Side-chain edits in a minibinder against a Bacillota acetyltransferase

The target was an acetyltransferase from Bacillota, possibly a single domain of it: MKIRNACKEDAQQLIAIYASYVEKTAITFEYQVPSLEEFEERIEKTKQKFPYLVAEEEGILQGYAYASVYYNHAAYDWTVELSIYIKEEARGKHIGSQLYASLERNLQEAGFVNLLVCIALPNNASLTFHKKHGYEQVAHFKKVGYKFDKWYDIVWMQKRLLD

The starting binder, and the first lead, had 73 residues: QELDFSNLEDILARFKELRRKLLRDGSLSQEERAQFRRLSRSLAFRALQNAEAFTEREKENVREAVRYILENP

Computed backbone of the complex, before any changes:
Amino acid sequence: MKIRNACKEDAQQLIAIYASYVEKTAITFEYQVPSLEEFEERIEKTKQKFPYLVAEEEGILQGYAYASVYYNHAAYDWTVELSIYIKEEARGKHIGSQLYASLERNLQEAGFVNLLVCIALPNNASLTFHKKHGYEQVAHFKKVGYKFDKWYDIVWMQKRLLD
Amino acid sequence: QELDFSNLEDILARFKELRRKLLRDGSLSQEERAQFRRLSRSLAFRALQNAEAFTEREKENVREAVRYILENP
Repeated sequence: MKIRNACKEDAQQLIAIYASYVEKTAITFEYQVPSLEEFEERIEKTKQKFPYLVAEEEGILQGYAYASVYYNHAAYDWTVELSIYIKEEARGKHIGSQLYASLERNLQEAGFVNLLVCIALPNNASLTFHKKHGYEQVAHFKKVGYKFDKWYDIVWMQKRLLD
Repeated sequence: QELDFSNLEDILARFKELRRKLLRDGSLSQEERAQFRRLSRSLAFRALQNAEAFTEREKENVREAVRYILENP
């Protein structure tokens, strides 16, 4: 199993992973699966400023993770939001841990300090995973996301790479 | 004013300009430091993604810049 930089040619497999989250869960608040062209553009735009990594096993993508801007003011230049999606049948194989280890190393080497994740509730698996990897909950927003005719809470979790 | 990170040639040119100013003057303004930080990080990630797009001198200069911004937040 290999962790590598994403390329736009990965988009078709990544959409297949992401589509199950969009269509079946509130883990993303996106309502519609993006087009192939739009997903390719997201990969290329992210790579201009942040790491975008995939986990590959013999040509088959098992999951992906990337960083993105938290808020576009210079005072936040040391802060990023992380996103991770794992293929359902690939869960429980330490793929998320390997993706995050590589992602965090890339971000630390570039001088980022604050790693933020936004998690819609309920999602005990994601909460447990992030807590195990050194993230702690720092905020809870009630009923801020709407999907599937329901309101969802989110929590923010944070890991600092310094101190 | 705002950097266009979709054009590698342009961000590399701006990076070189600010790097030359830093080496010449020993410092950058607050706005220039923020630009230099963002440019240096972008170029560092892009060199990891596609090393063949960069000369060895350019990669070394970017590594030096990242070291500088880590030491001078």

The site combined helical target residues (K47 to K49, N106 and A110), loop residues (F50, P51, D77, W78, G111 and F112) and N5 on a strand. The binder met it mainly through helix 2, with further contacts from V66 on helix 3 and the loop residues F5 and P73. Nothing was measured in a laboratory: all structures and outcomes were computed.

Design 1. For the binder carrying F5L+R37F+F45K, predicted association with the target was strongly disfavored relative to the current lead. Binder F5 had rested on target K49, binder R37 had paired with target D77, and binder F45 had sat among target K49, F50, P51, N106, A110 and F112. Lysine may suit that largely nonpolar patch poorly, but the variant could not be placed reliably and the edits' effects were entangled.

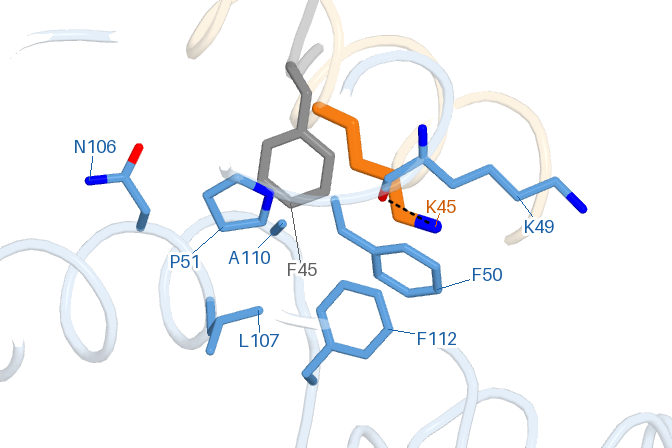
Binder edit F45K, with the old side chain gray, the new one orange, and target residues including F50, P51, A110 and F112 blue. These views use one predicted model apiece and draw its polar contacts as dashes; a bond that most other predictions lack is treated as absent in the text.

Design 2. Given F5R+R38I, the variant was expected to fall short of the current lead in binding the target. Its position was uncertain, but arginine in the binder's loop could repel target K49, and isoleucine on helix 2 could not keep the salt bridge from binder R38 to target D77.

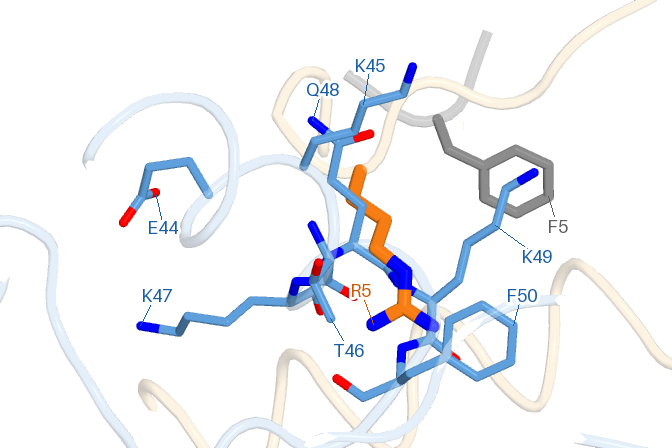
Binder edit F5R, laid onto the earlier design's pose, near target K47, Q48 and K49.

Design 3. Here A34N+Q49N lowered predicted binding. On binder helix 2, A34 had only grazed target D77, whereas Q49 had lain against target N5 and K47 and hydrogen-bonded to the K47 backbone. The shorter asparagine may not reach that backbone, although no dependable structure confirmed this.

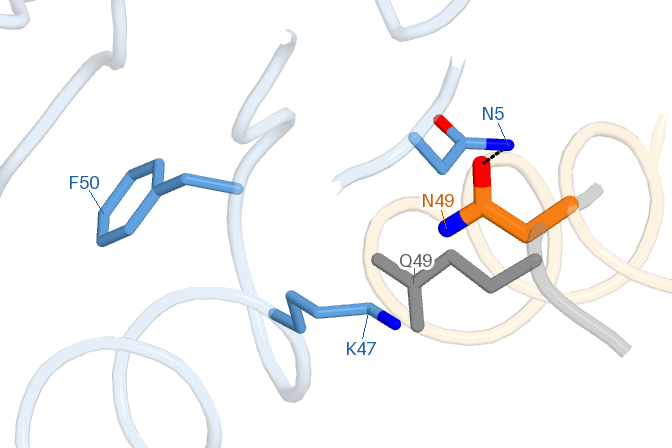
Binder edit Q49N beside target N5, K47 and F50.

Design 4. Computed affinity following R41M+V66H turned out lower. Binder R41 had hydrogen-bonded to the target backbone at D77, A110 and G111, and binder V66 had touched target A110. The new contacts were unresolved, but methionine's side chain cannot donate those bonds, and histidine is bulkier and more polar than valine.

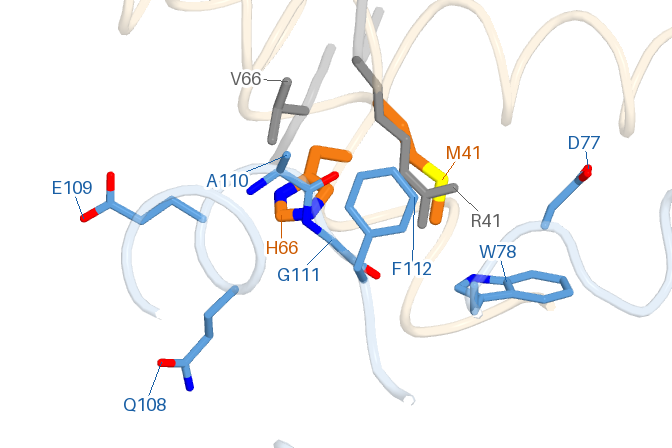
Binder edits R41M+V66H near target D77, A110, G111 and F112.

Design 5. With F5L+R37M+R46Q, modelled association was heavily disfavored compared with the current lead. The original binder residues had contacted target K49, the D77 and W78 pair, and Q48, respectively. No trustworthy arrangement emerged, and the cost could have come from losing the aromatic ring, the salt bridge to D77, the contact with Q48, or a combination.

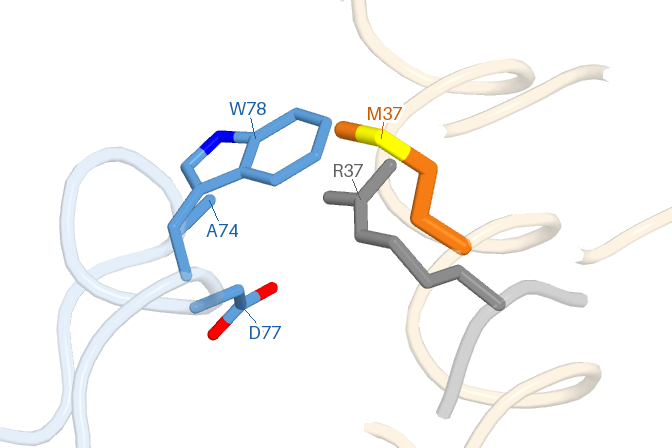
Binder edit R37M beside target A74, D77 and W78.

Design 6. The variant with E2V+R14K+Q49Y was expected to bind less well than the current lead. Binder E2, in a loop, and R14, on helix 1, had made no lasting target contact. That casts suspicion on the tyrosine, which may fit poorly where glutamine met the target K47 backbone, but the complex was too uncertain to tell.

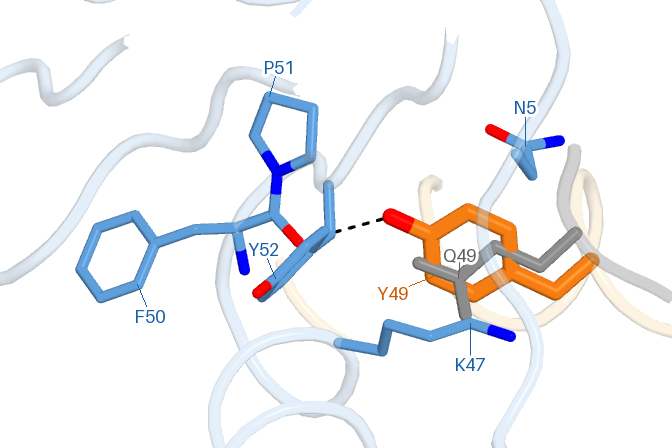
Binder edit Q49Y near target N5, K47, F50 and Y52.

Design 7. Here R38A reduced predicted binding. Binder R38 had leaned on target D77 and formed a salt bridge with it, and alanine has neither the reach nor the charge to do so. Although the variant had no reliable placement, this single edit suggested that the pairing mattered.

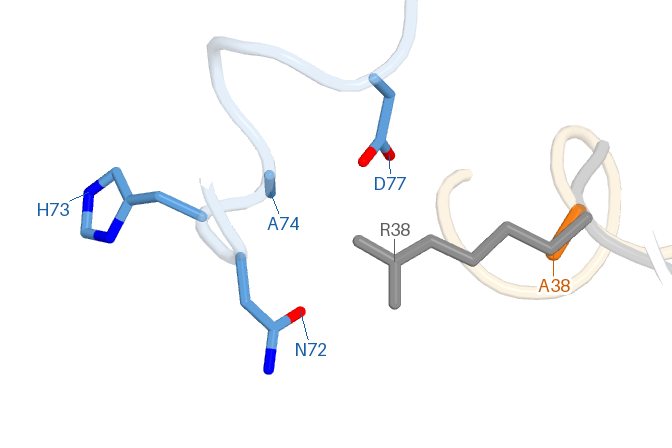
Binder edit R38A beside target N72, H73, A74 and D77.

Design 8. Modelled affinity after R37F+R46Q+Q49F came out far lower. These helix 2 edits removed the binder side chains that had paired with target D77, touched target Q48 and hydrogen-bonded to target K47. Phenylalanine can replace neither polar interaction, a plausible cause, though the new interface remained undefined.

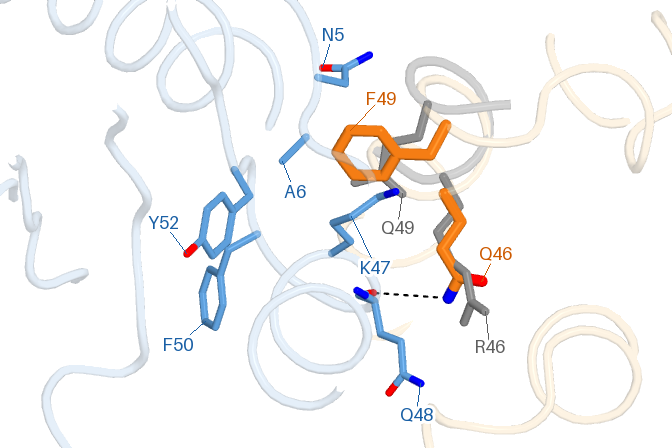
Binder edits R46Q+Q49F near target N5, K47, Q48 and F50.

Design 9. For the binder carrying F5L alone, computed association was strongly disfavored relative to the current lead. The binder's flat ring may have covered the hydrocarbon stem of target K49 better than leucine could, although leucine's contacts could not be established. This edit might by itself account for the large losses in designs 1 and 5.

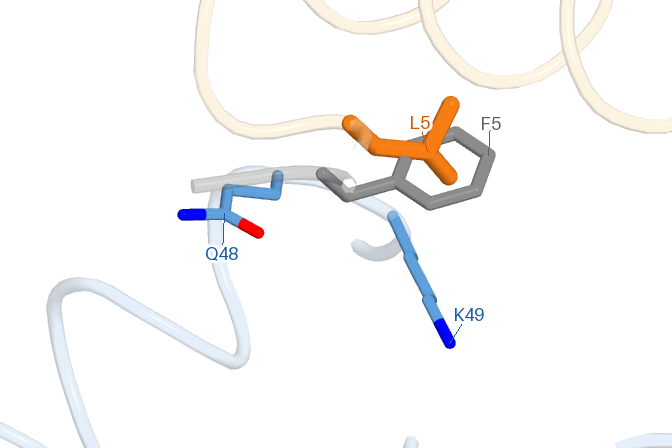
Binder edit F5L beside target Q48 and K49.

Design 10. Given R38H+V66N, the variant was expected to trail the current lead in binding. Mostly neutral histidine would be a weaker partner for target D77 than arginine was, and asparagine put a polar group where binder V66 had met target A110. Both explanations were inferences, since no settled binding geometry emerged.

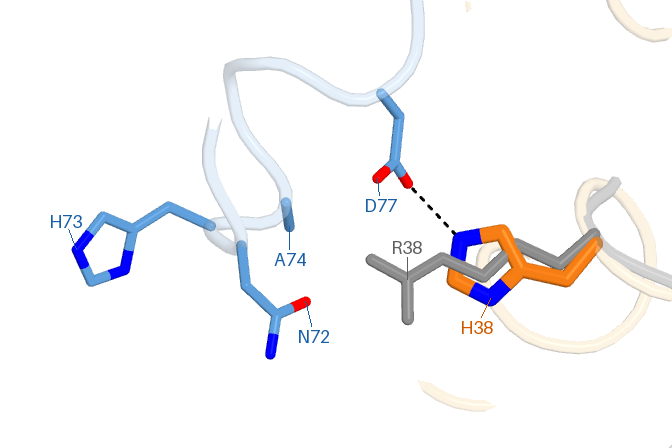
Binder edit R38H near target N72, H73, A74 and D77.

Design 11. Here R46Q+P73L weakened predicted binding. Binder R46 had lain along target Q48, and the binder's terminal P73 against target W78. Either contact may have suffered, but without a credible model of the complex the cause stayed open.

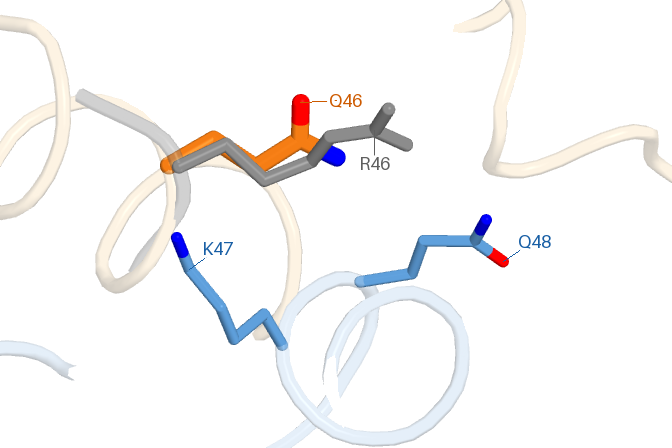
Binder edit R46Q beside target K47 and Q48.

Design 12. Predicted affinity following R37I+S42N+V66W turned out much lower. Isoleucine removed a binder charge facing target D77, asparagine replaced a serine that had hydrogen-bonded to the target Q48 backbone, and tryptophan added bulk near target A110. Lost pairing and crowding were both plausible, though the variant's placement was unclear.

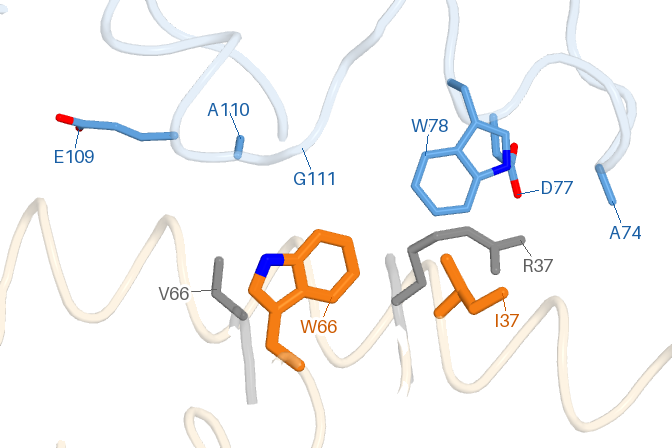
Binder edits R37I+V66W near target D77, W78, E109 and A110.

Design 13. For the binder carrying F45I+N61E, predicted association was strongly favored over the current lead. Binder I45 kept the contacts with target K49, F50, P51 and A110 but gave up N106 and F112, while position 61 on helix 3 had no persistent contact before or after. Binder R41, A44 and L48 gained contacts with target W78, A110 and N106, respectively. Binder R41 also lost its hold on target A110, and binder R37 its close packing against target D77. The smaller isoleucine may have let helix 2 settle better, but neither edit was tested alone. Both were carried forward.

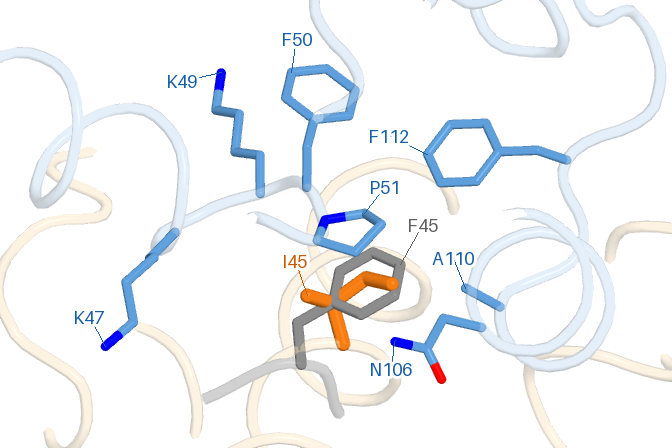
Binder edit F45I among target K49, F50, P51, N106, A110 and F112.

Design 14. Given I69T, the variant was expected to surpass the current lead in binding the target. This helix 3 position only brushed target W78 with either side chain. Binder R37 regained its packing against target D77, while binder R41 settled against target G111 and lost its W78 contact and its bond to the D77 backbone. These shifts did not clearly explain the gain. The edit was kept.

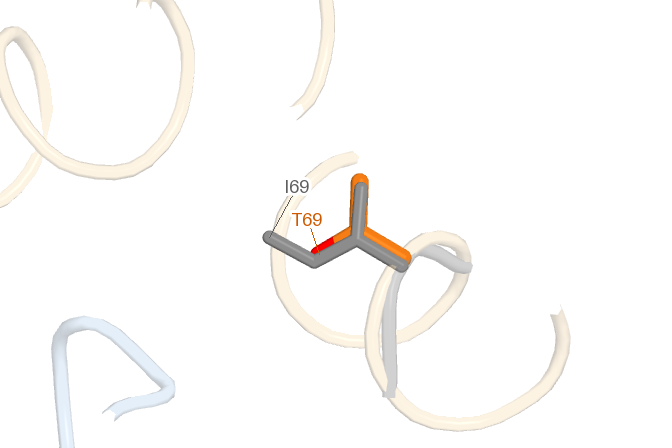
Binder edit I69T, with no target residue near enough to be drawn.

Design 15. Here A34T+R41K+L70F raised predicted binding. On helix 3, binder L70 had touched target G111, whereas F70 reached target V113 and L162, nonpolar partners suited to a ring. Binder K41 kept arginine's bond to the target G111 backbone and its F112 contact, no longer packed against G111, and added a bond to the A110 backbone. Binder position 34 still only skimmed target A74 and D77. The new packing or the new bond may have helped, and all three edits were carried forward together.

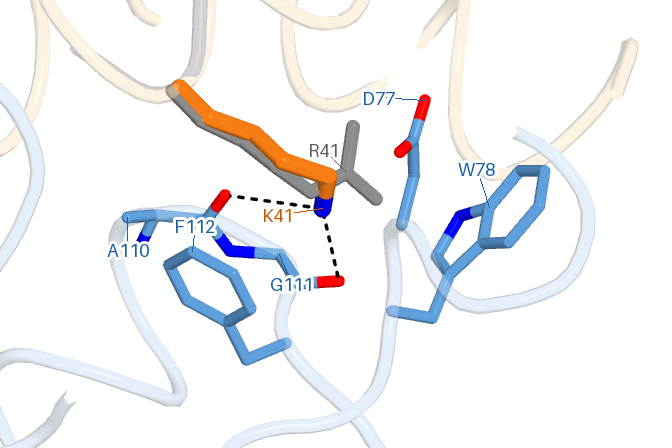
Binder edit R41K near target D77, W78, A110, G111 and F112.

Design 16. Computed affinity following S6D turned out lower. In the binder's loop, S6 had scarcely met target Q48, while D6 hydrogen-bonded to it. The contacts did not explain the loss, though drawing a charged group away from water can cost more than one bond repays. The current lead stayed unchanged.

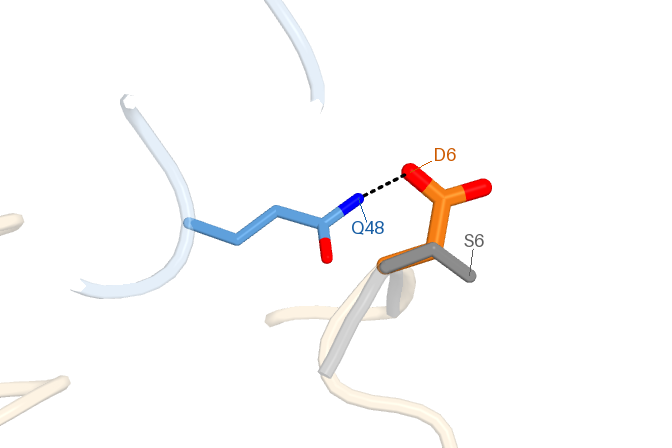
Binder edit S6D beside target Q48.

The best overall was design 15, carrying A34T+R41K+F45I+N61E+I69T+L70F, with a confidently modelled interface and far better predicted binding than the start: QELDFSNLEDILARFKELRRKLLRDGSLSQEERTQFRRLSKSLAIRALQNAEAFTEREKEEVREAVRYTFENP

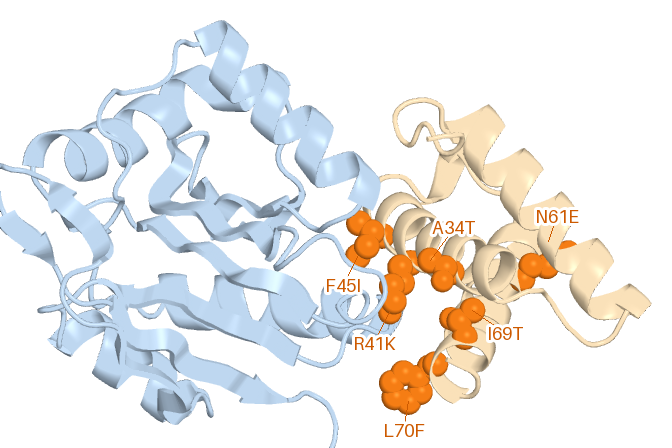
The whole final complex, with the target pale blue, the binder pale orange, and side chains that differ from the start as orange spheres.

Against this target, the predictions favored nonpolar binder side chains at several spots: phenylalanine at 5 against target K49, isoleucine at 45 against target F50 and P51, valine at 66 by target A110, and phenylalanine at 70 against target V113 and L162. For polar contacts, they favored binder arginines at 37 and 38 facing target D77, a donor such as lysine at 41 for the target backbone at A110 and G111, and glutamine at 49 for the target backbone at K47 and F50. Only the preferences for binder F5, R38 and the peripheral T69 among the favored residues rested on single edits, with the others inferred from combinations. The predictions argued against leucine at binder position 5, aspartate at 6 and alanine at 38, and, less directly, against uncharged residues at 37, aromatic rings at 49, and bulky or polar replacements at 66.